# Mutations at the interface between a minibinder and a bacterial Fic protein

A tryptophan on a loop marks the binding site of the target, a bacterial Fic family protein. The site also includes an exposed strand edge and a helix lined with charged residues and tyrosines. All structures are computed, and each mutation's effect is inferred from the modelled interface rather than measured.

Target sequence: MKTDQSTASLENELKWIWQSSNFPNFTYDNVNLDSLTYKFGQLKMVENFMNRSDSNELLLEVLLDEAIATSAIEGEILQRSSVRSSINKLLKLGLEDDYSYTVQSDNLIEILIDAKSNKEPLTKKRLSAWHKALFPTGSSGLRDITIGAYRNDAQDMQIVSGPWEKEKTHYIAPPSSSIDRLMEDFLKWLNTKDEQNSIYKAIVAHLYFVLIHPFDDGNGRIARAITDYVLAGSNLANAKFYSISTIIYKNRKEYYDVLDYVCKNTNQDITLWIEWFVKLLEISIDETLQKVEVVQTKAKFWDKHRAEKLNDRQKKVILKMLSYLPEKFEGGMRVNKYMSLTKSQRLTASRDIADLVQKGIFESFGKGRGVYYELKI

Starting binder, 63 residues: DDDDDYYEKYAQLMFQDEDGNRYYKAMVTDKDTGELKVIDFIRDPDGNIIAEIPSPDDDPPFF

Predicted structure:
């Protein structure tokens, strides 16, 4: 490639989607939303008619997965128990609790709950509060950041790639001097009631916020919270029991590639973003519907066996095996594993297992030393 | 064209300090586990990696 005056001249042309005078008037081809709309309807049915105990368990599992996915990638060891404790406390679920919640886990869950349940208009003040909650110490990694306010550094914020000597720029976010006006326009658009389909609006809102990139850090978590906020305020897609963060995490390379493509579309065409995000939402709902099946399977199992008298060893083992659903426990339950889990002698373990088989709770497979047991679901 | 770099395809260039050190957030493959993780790292003006830590932010670059 030439590196002379012609290259310098080309650098004066519009490169980024926000540089066009048409920004943010996004355009996109309509996507078939029938499957997604049907899946939201299924999830809403579950939410309306599931009993409170099952509903609370499902909500806990979904929020826990969402919060854990956001932390585990970063190399931060957030204790699963801390996040669970925060959810139980803040939603008043009344579940068993070890009180291991932290400021960090409380703050993250509070943002997620606020986005899904607080229908007031989204304001600069509310975004500031979310951002302060994400960064209570005033720093992110190796540097201090501006907390609870938009970025103000004169330096460009960039996405780059490649080896040091050939570093390429993939995106330059709007200059910090523009952020106040861009975010005022964003919030005005977001809070305007219009005829736009709420699913499209939520997907557009995510991208629009990410392209502005108004904070020094935490923009992705806030963008996801904005998505939830817009969906929660809709009549078509106001289900609560889904996690987009889990699916984005699993598909992070595709997320980068779609953003890299779209951020250069100075013609404002975001069709690829819409298409990708619709599929993301479908997968997120499918995962929740699978969790619903697990919750209902556990509930039916215990209801079927509610009259059975089980000792503490048997309950412990059954609970352990149920925690693997929909998967089977590690190649089946065996007497030696039962002994280890319950700290019991072989005779006691064999009696307990025989009792579970007689009660129709376990089913035996194999012969001799190869015998194993599975829950009879 | 980016597979031979320190990080997975994209990094966010967050900040350059007065000494010319550049602060990045990027996704890397952990060479021991094969899992993707997000790190913060610093390059000096000559391009050498002089520091890295796990990113406290759970969002990948370009988020």
């Amino acid at each position: 490639m030439k590196t002379d005056q012609s290259t310098a001249s080309l650098e004066n042309e519009l490169k980024w989607i926000w540089q066009s005078s048409n920004f943010p008037n996004f355009t996109y081809d309509n996507v078939n939303l029938d499957s997604l709309t049907y899946k939201f309807g299924q999830l809403k049915m579950v939410e309306n008619f599931m009993n409170r105990s099952d509903s609370n368990e499902l909500l806990l599992e979904v929020l826990l997965d969402e919060a854990i996915a956001t932390s585990a990638i970063e190399g931060e060891i957030l204790q699963r128990s801390s996040v669970r404790s925060s959810i139980n406390k803040l939603l008043k679920l009344g579940l068993e609790d070890d009180y291991s919640y932290t400021v960090q886990s409380d703050n993250l869950i509070e943002i997620l709950i606020d986005a899904k349940s607080n229908k007031e208009p989204l304001t600069k003040k509310r975004l500031s509060a979310w951002h302060k909650a994400l960064f209570p110490t005033g720093s992110s990694g190796l540097r201090d950041i501006t907390i609870g306010a938009y970025r103000n550094d004169a330096q460009d914020m960039q996405i780059v790639s490649g080896p040091w000597e050939k570093e390429k720029t993939h995106y330059i976010a709007p200059p910090s001097s523009s952020i106040d006006r861009l975010m005022e326009d964003f919030l005005k658009w977001l809070n305007t009631k219009d005829e736009q389909n709420s699913i499209y609006k939520a997907i557009v809102a995510h991208l629009y916020f990410v392209l502005i990139h108004p904070f020094d850090d935490g923009n992705g978590r806030i963008a996801r919270a904005i998505t939830d906020y817009v969906l929660a305020g809709s009549n078509l897609a106001n289900a609560k029991f889904y996690s987009i963060s889990t699916i984005i995490y699993k598909n992070r390379k595709e997320y980068y590639d779609v953003l890299d493509y779209v951020c250069k579309n100075t013609n404002q065409d975001i069709t690829l973003w819409i298409e990708w995000f619709v599929k993301l939402l479908e997968i997120s709902i499918d995962e929740t519907l699978q969790k619903v099946e697990v919750v209902q399977t556990k509930a039916k199992f215990w209801d079927k066996h509610r009259a059975e008298k089980l000792n503490d060893r048997q309950k412990k083992v059954i609970l352990k095996m149920l925690s693997y659903l929909p998967e089977k426990f590690e190649g089946g339950m065996r007497v030696n594993k039962y002994m280890s889990l319950t700290k019991s002698q072989r005779l006691t373990a064999s009696r307990d297992i025989a009792d579970l088989v007689q009660k129709g709770i376990f089913e035996s497979f194999g012969k001799g030393r190869g015998v194993y047991y599975e829950l009879k679901i | 064209d980016d597979d031979d770099d320190y990080y997975e395809k994209y990094a966010q260039l967050m900040f350059q300090d007065e000494d010319g050190n550049r602060y990045y957030k990027a996704m890397v493959t952990d060479k021991d586990t094969g899992e993707l993780k997000v790190i913060d790292f610093i390059r000096d003006p000559d391009g050498n990696i002089i520091a890295e830590i796990p990113s406290p932010d759970d969002d990948p670059p370009f988020f």

In the starting design, binder Ala11 and Leu13 form backbone hydrogen bonds with target Val160 and Gln158. Each step mutates the best design so far, called the reference, and is compared with it.

## Step 1: M27D

M27D is predicted to strengthen binding. Met27, on the binder's second strand, rests against target Arg252 and Tyr256. Aspartate instead forms a salt bridge with the arginine and a hydrogen bond with the tyrosine, suggesting that a carboxylate suits their polar ends better than methionine does. M27D is carried forward.

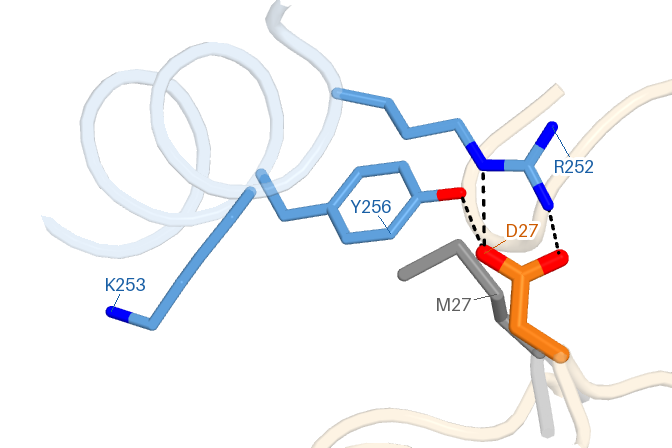
M27D is shown with the old side chain in gray, the new one in orange, and target Arg252, Lys253 and Tyr256 in blue. Here and below, any dashes link polar atoms that lie close in one sampled model; the discussion ignores those that don't recur across predictions.

## Step 2: R22Y and D46I

With R22Y and D46I, we expect binding to be much weaker than the reference's. Binder Arg22, on the second strand, lies against target Trp164 and pairs with Glu167, while binder loop residue Asp46 has a backbone hydrogen bond to Trp164. The variant cannot be placed reliably and is discarded. Losing the arginine's charge is a plausible cause, although neither mutation is isolated.

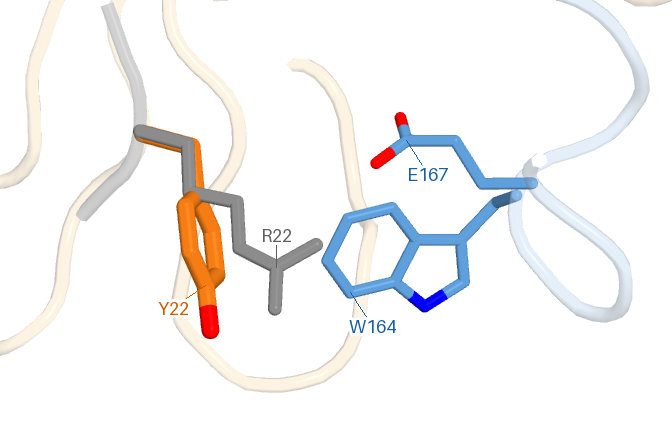
R22Y is shown near target Trp164 and Glu167, with the variant laid onto the earlier pose.

## Step 3: F62D

For F62D, predicted affinity falls sharply relative to the reference. Phe62, in the binder's C-terminal tail, contacts target Ile159, Tyr171, Leu259 and Cys263. Aspartate probably fits this largely nonpolar patch poorly, though the variant yields no dependable pose to inspect. Phe62 stays.

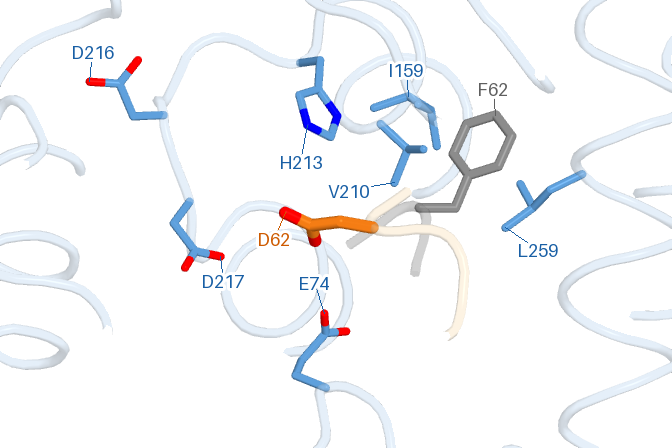
F62D is shown with target residues including Ile159, His213, Asp216, Asp217 and Leu259.

## Step 4: L13E and F63R

L13E with F63R is predicted to weaken binding greatly. Leu13, on the binder's first strand, both pairs with and leans against target Gln158. The binder's terminal Phe63 only grazes target His213, Asn219 and Gly220. A charge on the paired strand may be the greater disturbance, but the variant's placement is uncertain and either mutation could be responsible. Neither is kept.

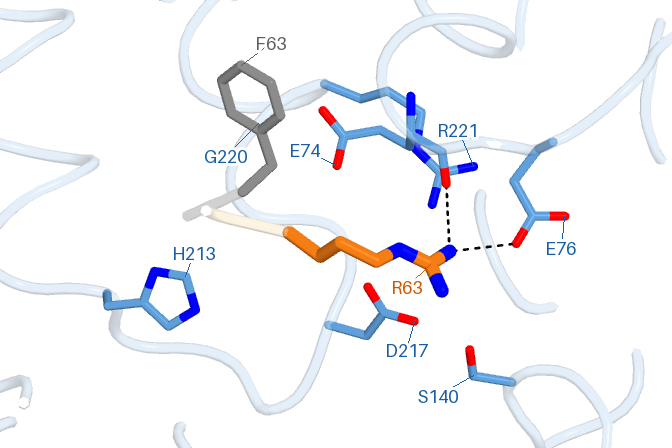
F63R is shown with target residues including His213, Gly220 and Arg221.

## Step 5: M14L and R22V

With M14L and R22V, we expect weaker binding than the reference's. Binder position 14, on the first strand, remains peripheral, brushing target Arg143 instead of Asp216 and Asp217. Binder Val22 still meets target Trp164 but cannot form the salt bridge with Glu167. Binder Phe15, Asp46 and Pro60 also lose their respective contacts with target Asp153, Trp164 and Tyr256. The missing salt bridge may contribute, and both mutations are dropped.

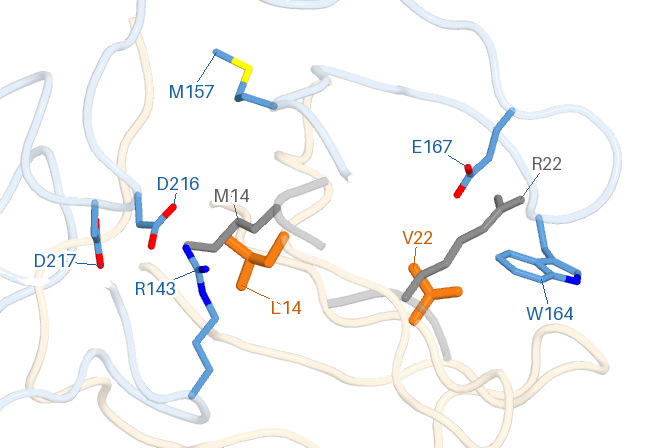
M14L and R22V are shown with target Arg143, Met157, Trp164, Glu167, Asp216 and Asp217.

## Step 6: Y10H and I42L

For Y10H with I42L, modelled affinity drops steeply. Tyr10, just before the binder's first strand, sits among target Ile159, His170, Tyr256 and Asp260 and hydrogen-bonds to Asp257 and Asp260. Binder Ile42, on the third strand, contacts target Leu142. No reliable pose emerges. Histidine may be too short to replace the tyrosine's ring and hydroxyl, though I42L could also contribute. The reference stands.

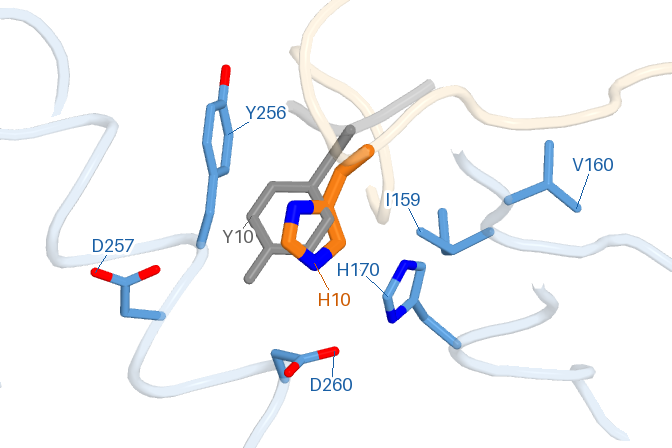
Y10H is shown with target Ile159, Val160, His170, Tyr256, Asp257 and Asp260.

## Step 7: V38F

V38F is predicted to weaken binding. Val38, on the binder's third strand, makes only glancing contact with target Arg252, whereas phenylalanine reaches target Ala72. That added contact does not explain the decline, though the ring may be too bulky here. Val38 is retained.

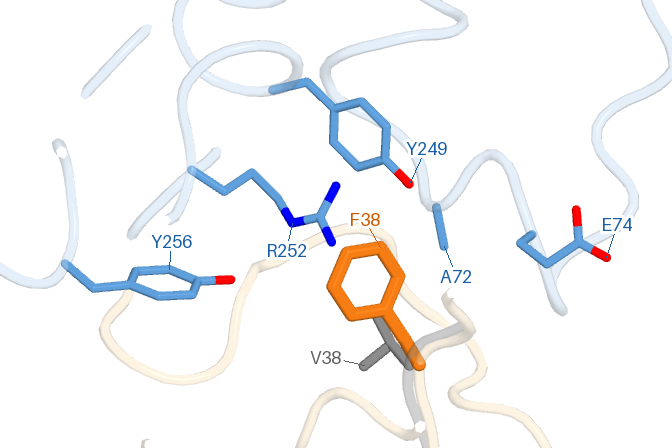
V38F is shown with target Ala72, Glu74, Tyr249, Arg252 and Tyr256.

## Step 8: Q12L

With Q12L, we expect stronger binding than the reference's. Gln12, on the binder's first strand, contacts target Met157 and Ile159 and hydrogen-bonds to His213. Leucine keeps only the Ile159 contact. A nonpolar side chain may be cheaper to bury beside that isoleucine, outweighing the lost hydrogen bond. Q12L joins the reference.

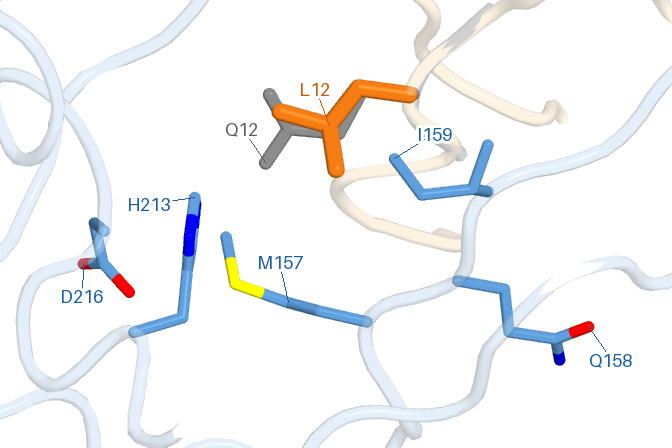
Q12L is shown with target Met157, Gln158, Ile159, His213 and Asp216.

## Step 9: F15Y and D46E

For F15Y with D46E, predicted affinity stays about level. On the binder's first strand, Tyr15 lies against target Arg143 and Asp153 just as phenylalanine does. Binder Glu46 preserves the backbone hydrogen bond to target Trp164. These conservative mutations are not carried forward.

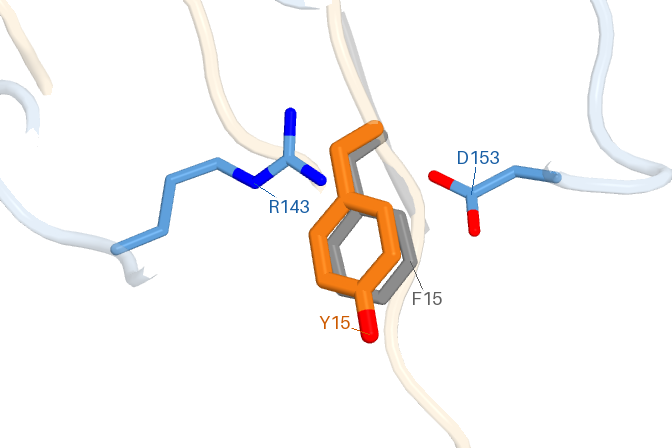
F15Y is shown with target Arg143 and Asp153.

## Step 10: D46N

D46N is predicted to leave binding essentially unchanged. Binder Asn46 retains the backbone hydrogen bond to target Trp164, so the negative charge at this loop position appears dispensable. The reference keeps Asp46.

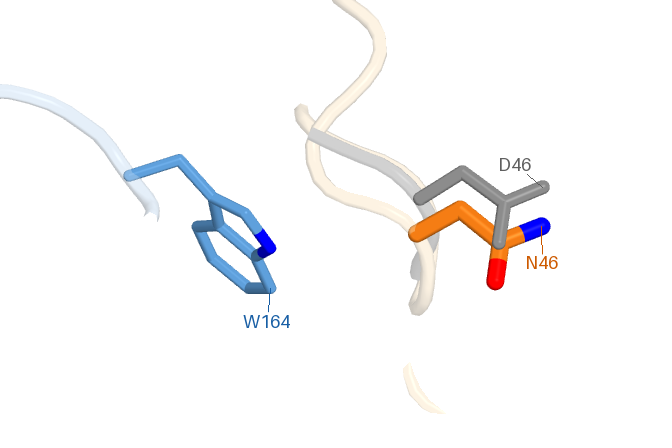
D46N is shown beside target Trp164.

## Step 11: Y7F and F63S

With Y7F and F63S, we expect binding roughly on par with the reference's. Binder loop residue 7 rests on target Ser161 with or without its hydroxyl. Binder position 63 trades a faint contact with target Arg221 for one with Arg80, and binder Tyr10 gains packing against target Asp257. Neither the hydroxyl nor the terminal ring seems essential, and neither mutation is adopted.

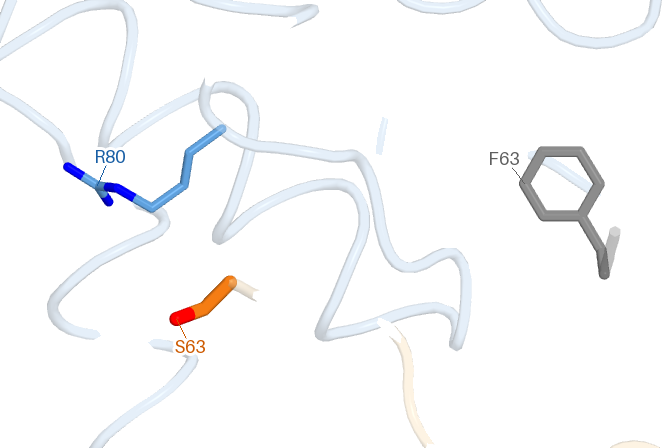
F63S is shown near target Arg80, with the old binder laid onto the new pose.

## Step 12: Y24H

For Y24H, computed affinity falls. Tyr24, on the binder's second strand, covers target Val160 and hydrogen-bonds to Glu167. Histidine scarcely reaches either, which probably accounts for the loss despite a new contact between binder Asp3 and target Pro163. Tyr24 stays.

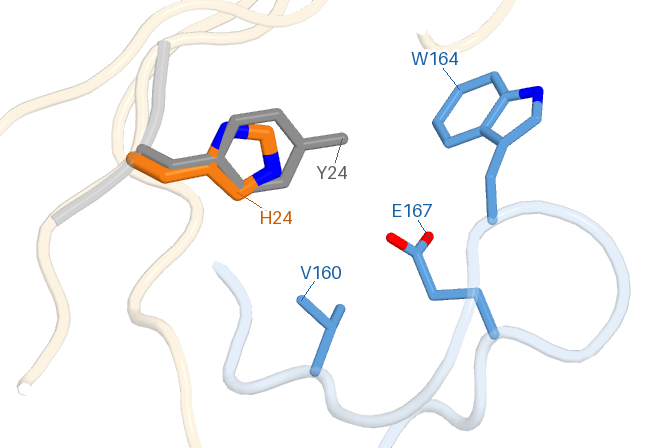
Y24H is shown with target Val160, Trp164 and Glu167.

## Step 13: Y6F and F15H

Y6F with F15H is predicted to strengthen binding. Binder loop position 6 has no persistent target contact before or after. Binder His15 stays against target Arg143 and replaces phenylalanine's packing on Asp153 with a hydrogen bond. The pose also shifts: binder Tyr10 gains packing against target Asp257, and binder Lys25 loses its salt bridge to target Asp217. The new hydrogen bond is a plausible source of the gain, but neither mutation is tested alone. Both are carried forward.

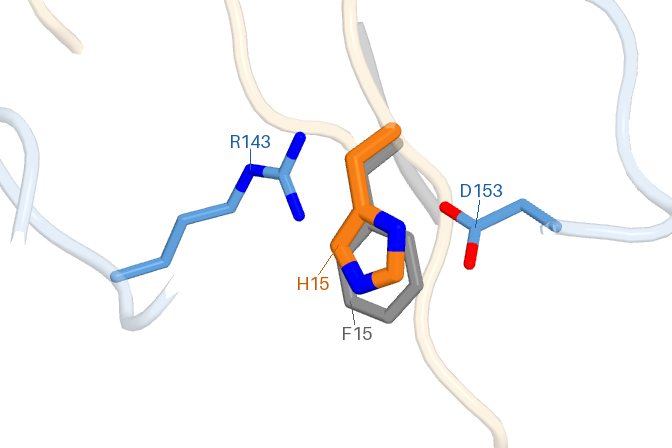
F15H is shown with target Arg143 and Asp153.

## Step 14: V38F

With V38F on the updated reference, we expect much weaker binding. Binder Val38 now sits against target Glu74 and Gly75. Phenylalanine contacts Gly75 and Arg252 instead, and the binder moves. The penalty exceeds that in step 7, perhaps because the valine is now more closely packed, leaving less room for a ring. The mutation is rejected.

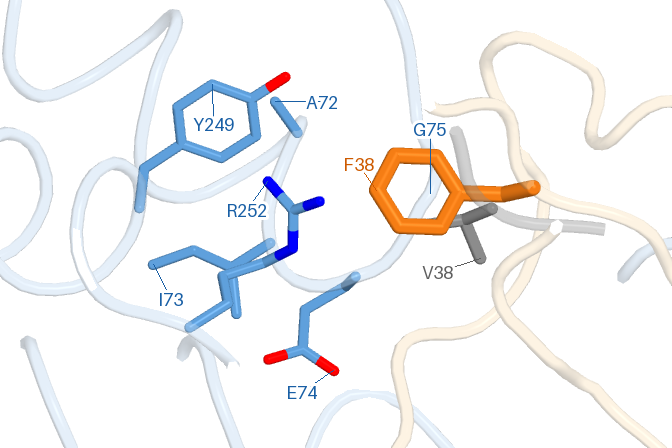
V38F is shown with target Ala72, Ile73, Glu74, Gly75, Tyr249 and Arg252.

## Step 15: R22E

For R22E, predicted affinity falls far below the reference's. Binder Glu22 loses the salt bridge to target Glu167 and only skims Trp164. The binder repositions, and its Tyr24 loses both target Val160 and Glu167. New contacts from binder Met14 to target Met157 and from binder Asp27 to target Tyr256 do not compensate. Repulsion between the glutamates is a likely cause, and Arg22 is retained.

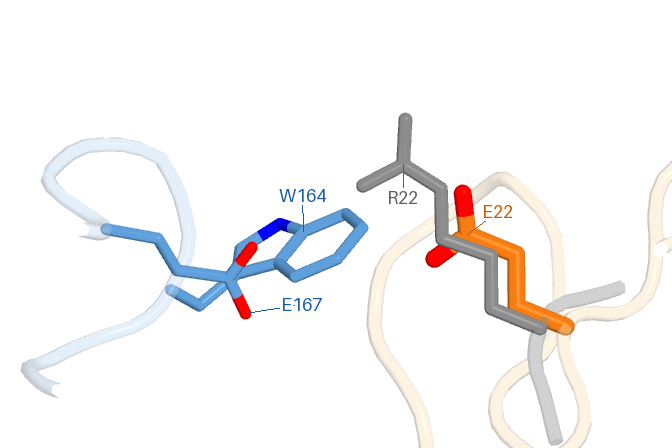
R22E is shown with target Trp164 and Glu167.

## Final design: Y6F, Q12L, F15H and M27D

The best design is the reference set in step 13, which is predicted to bind far more strongly than the starting binder and has a confidently modelled interface.

Final sequence: DDDDDFYEKYALLMHQDEDGNRYYKADVTDKDTGELKVIDFIRDPDGNIIAEIPSPDDDPPFF

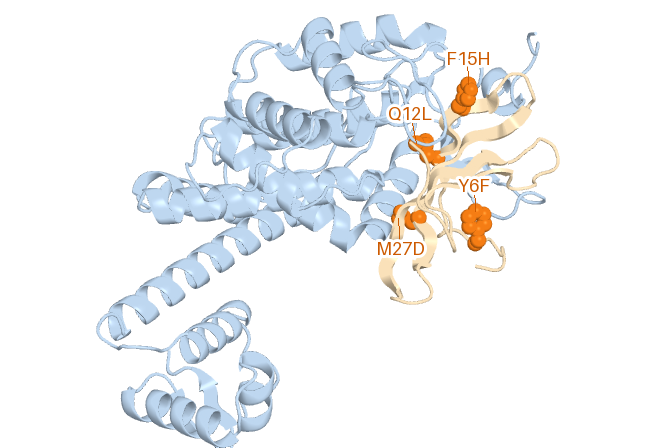
The final complex is shown with the target in pale blue, the binder in pale orange, and side chains that differ from the start as orange spheres.

## What the target wants from a binder

The predictions favor a binder strand that pairs through positions 11 and 13 with target Val160 and Gln158, with leucine at position 12 against target Ile159. Around it, they favor tyrosine at binder position 24 and probably tyrosine at 10 and arginine at 22, each combining packing with a polar bond to a target carboxylate. Binder position 27 is better as aspartate, facing target Arg252. Histidine at binder position 15 appears to suit target Asp153, although its gain comes only together with Y6F.

The predictions argue against an acid at binder position 22 or 62, a bulky ring at 38, and histidine at 24, though Phe62 is not among the final interface contacts. Glutamate at 13 and histidine at 10 are also suspect, on the evidence of paired mutations. Conservative changes at binder positions 7 and 46, and serine at 63, appear to be tolerated.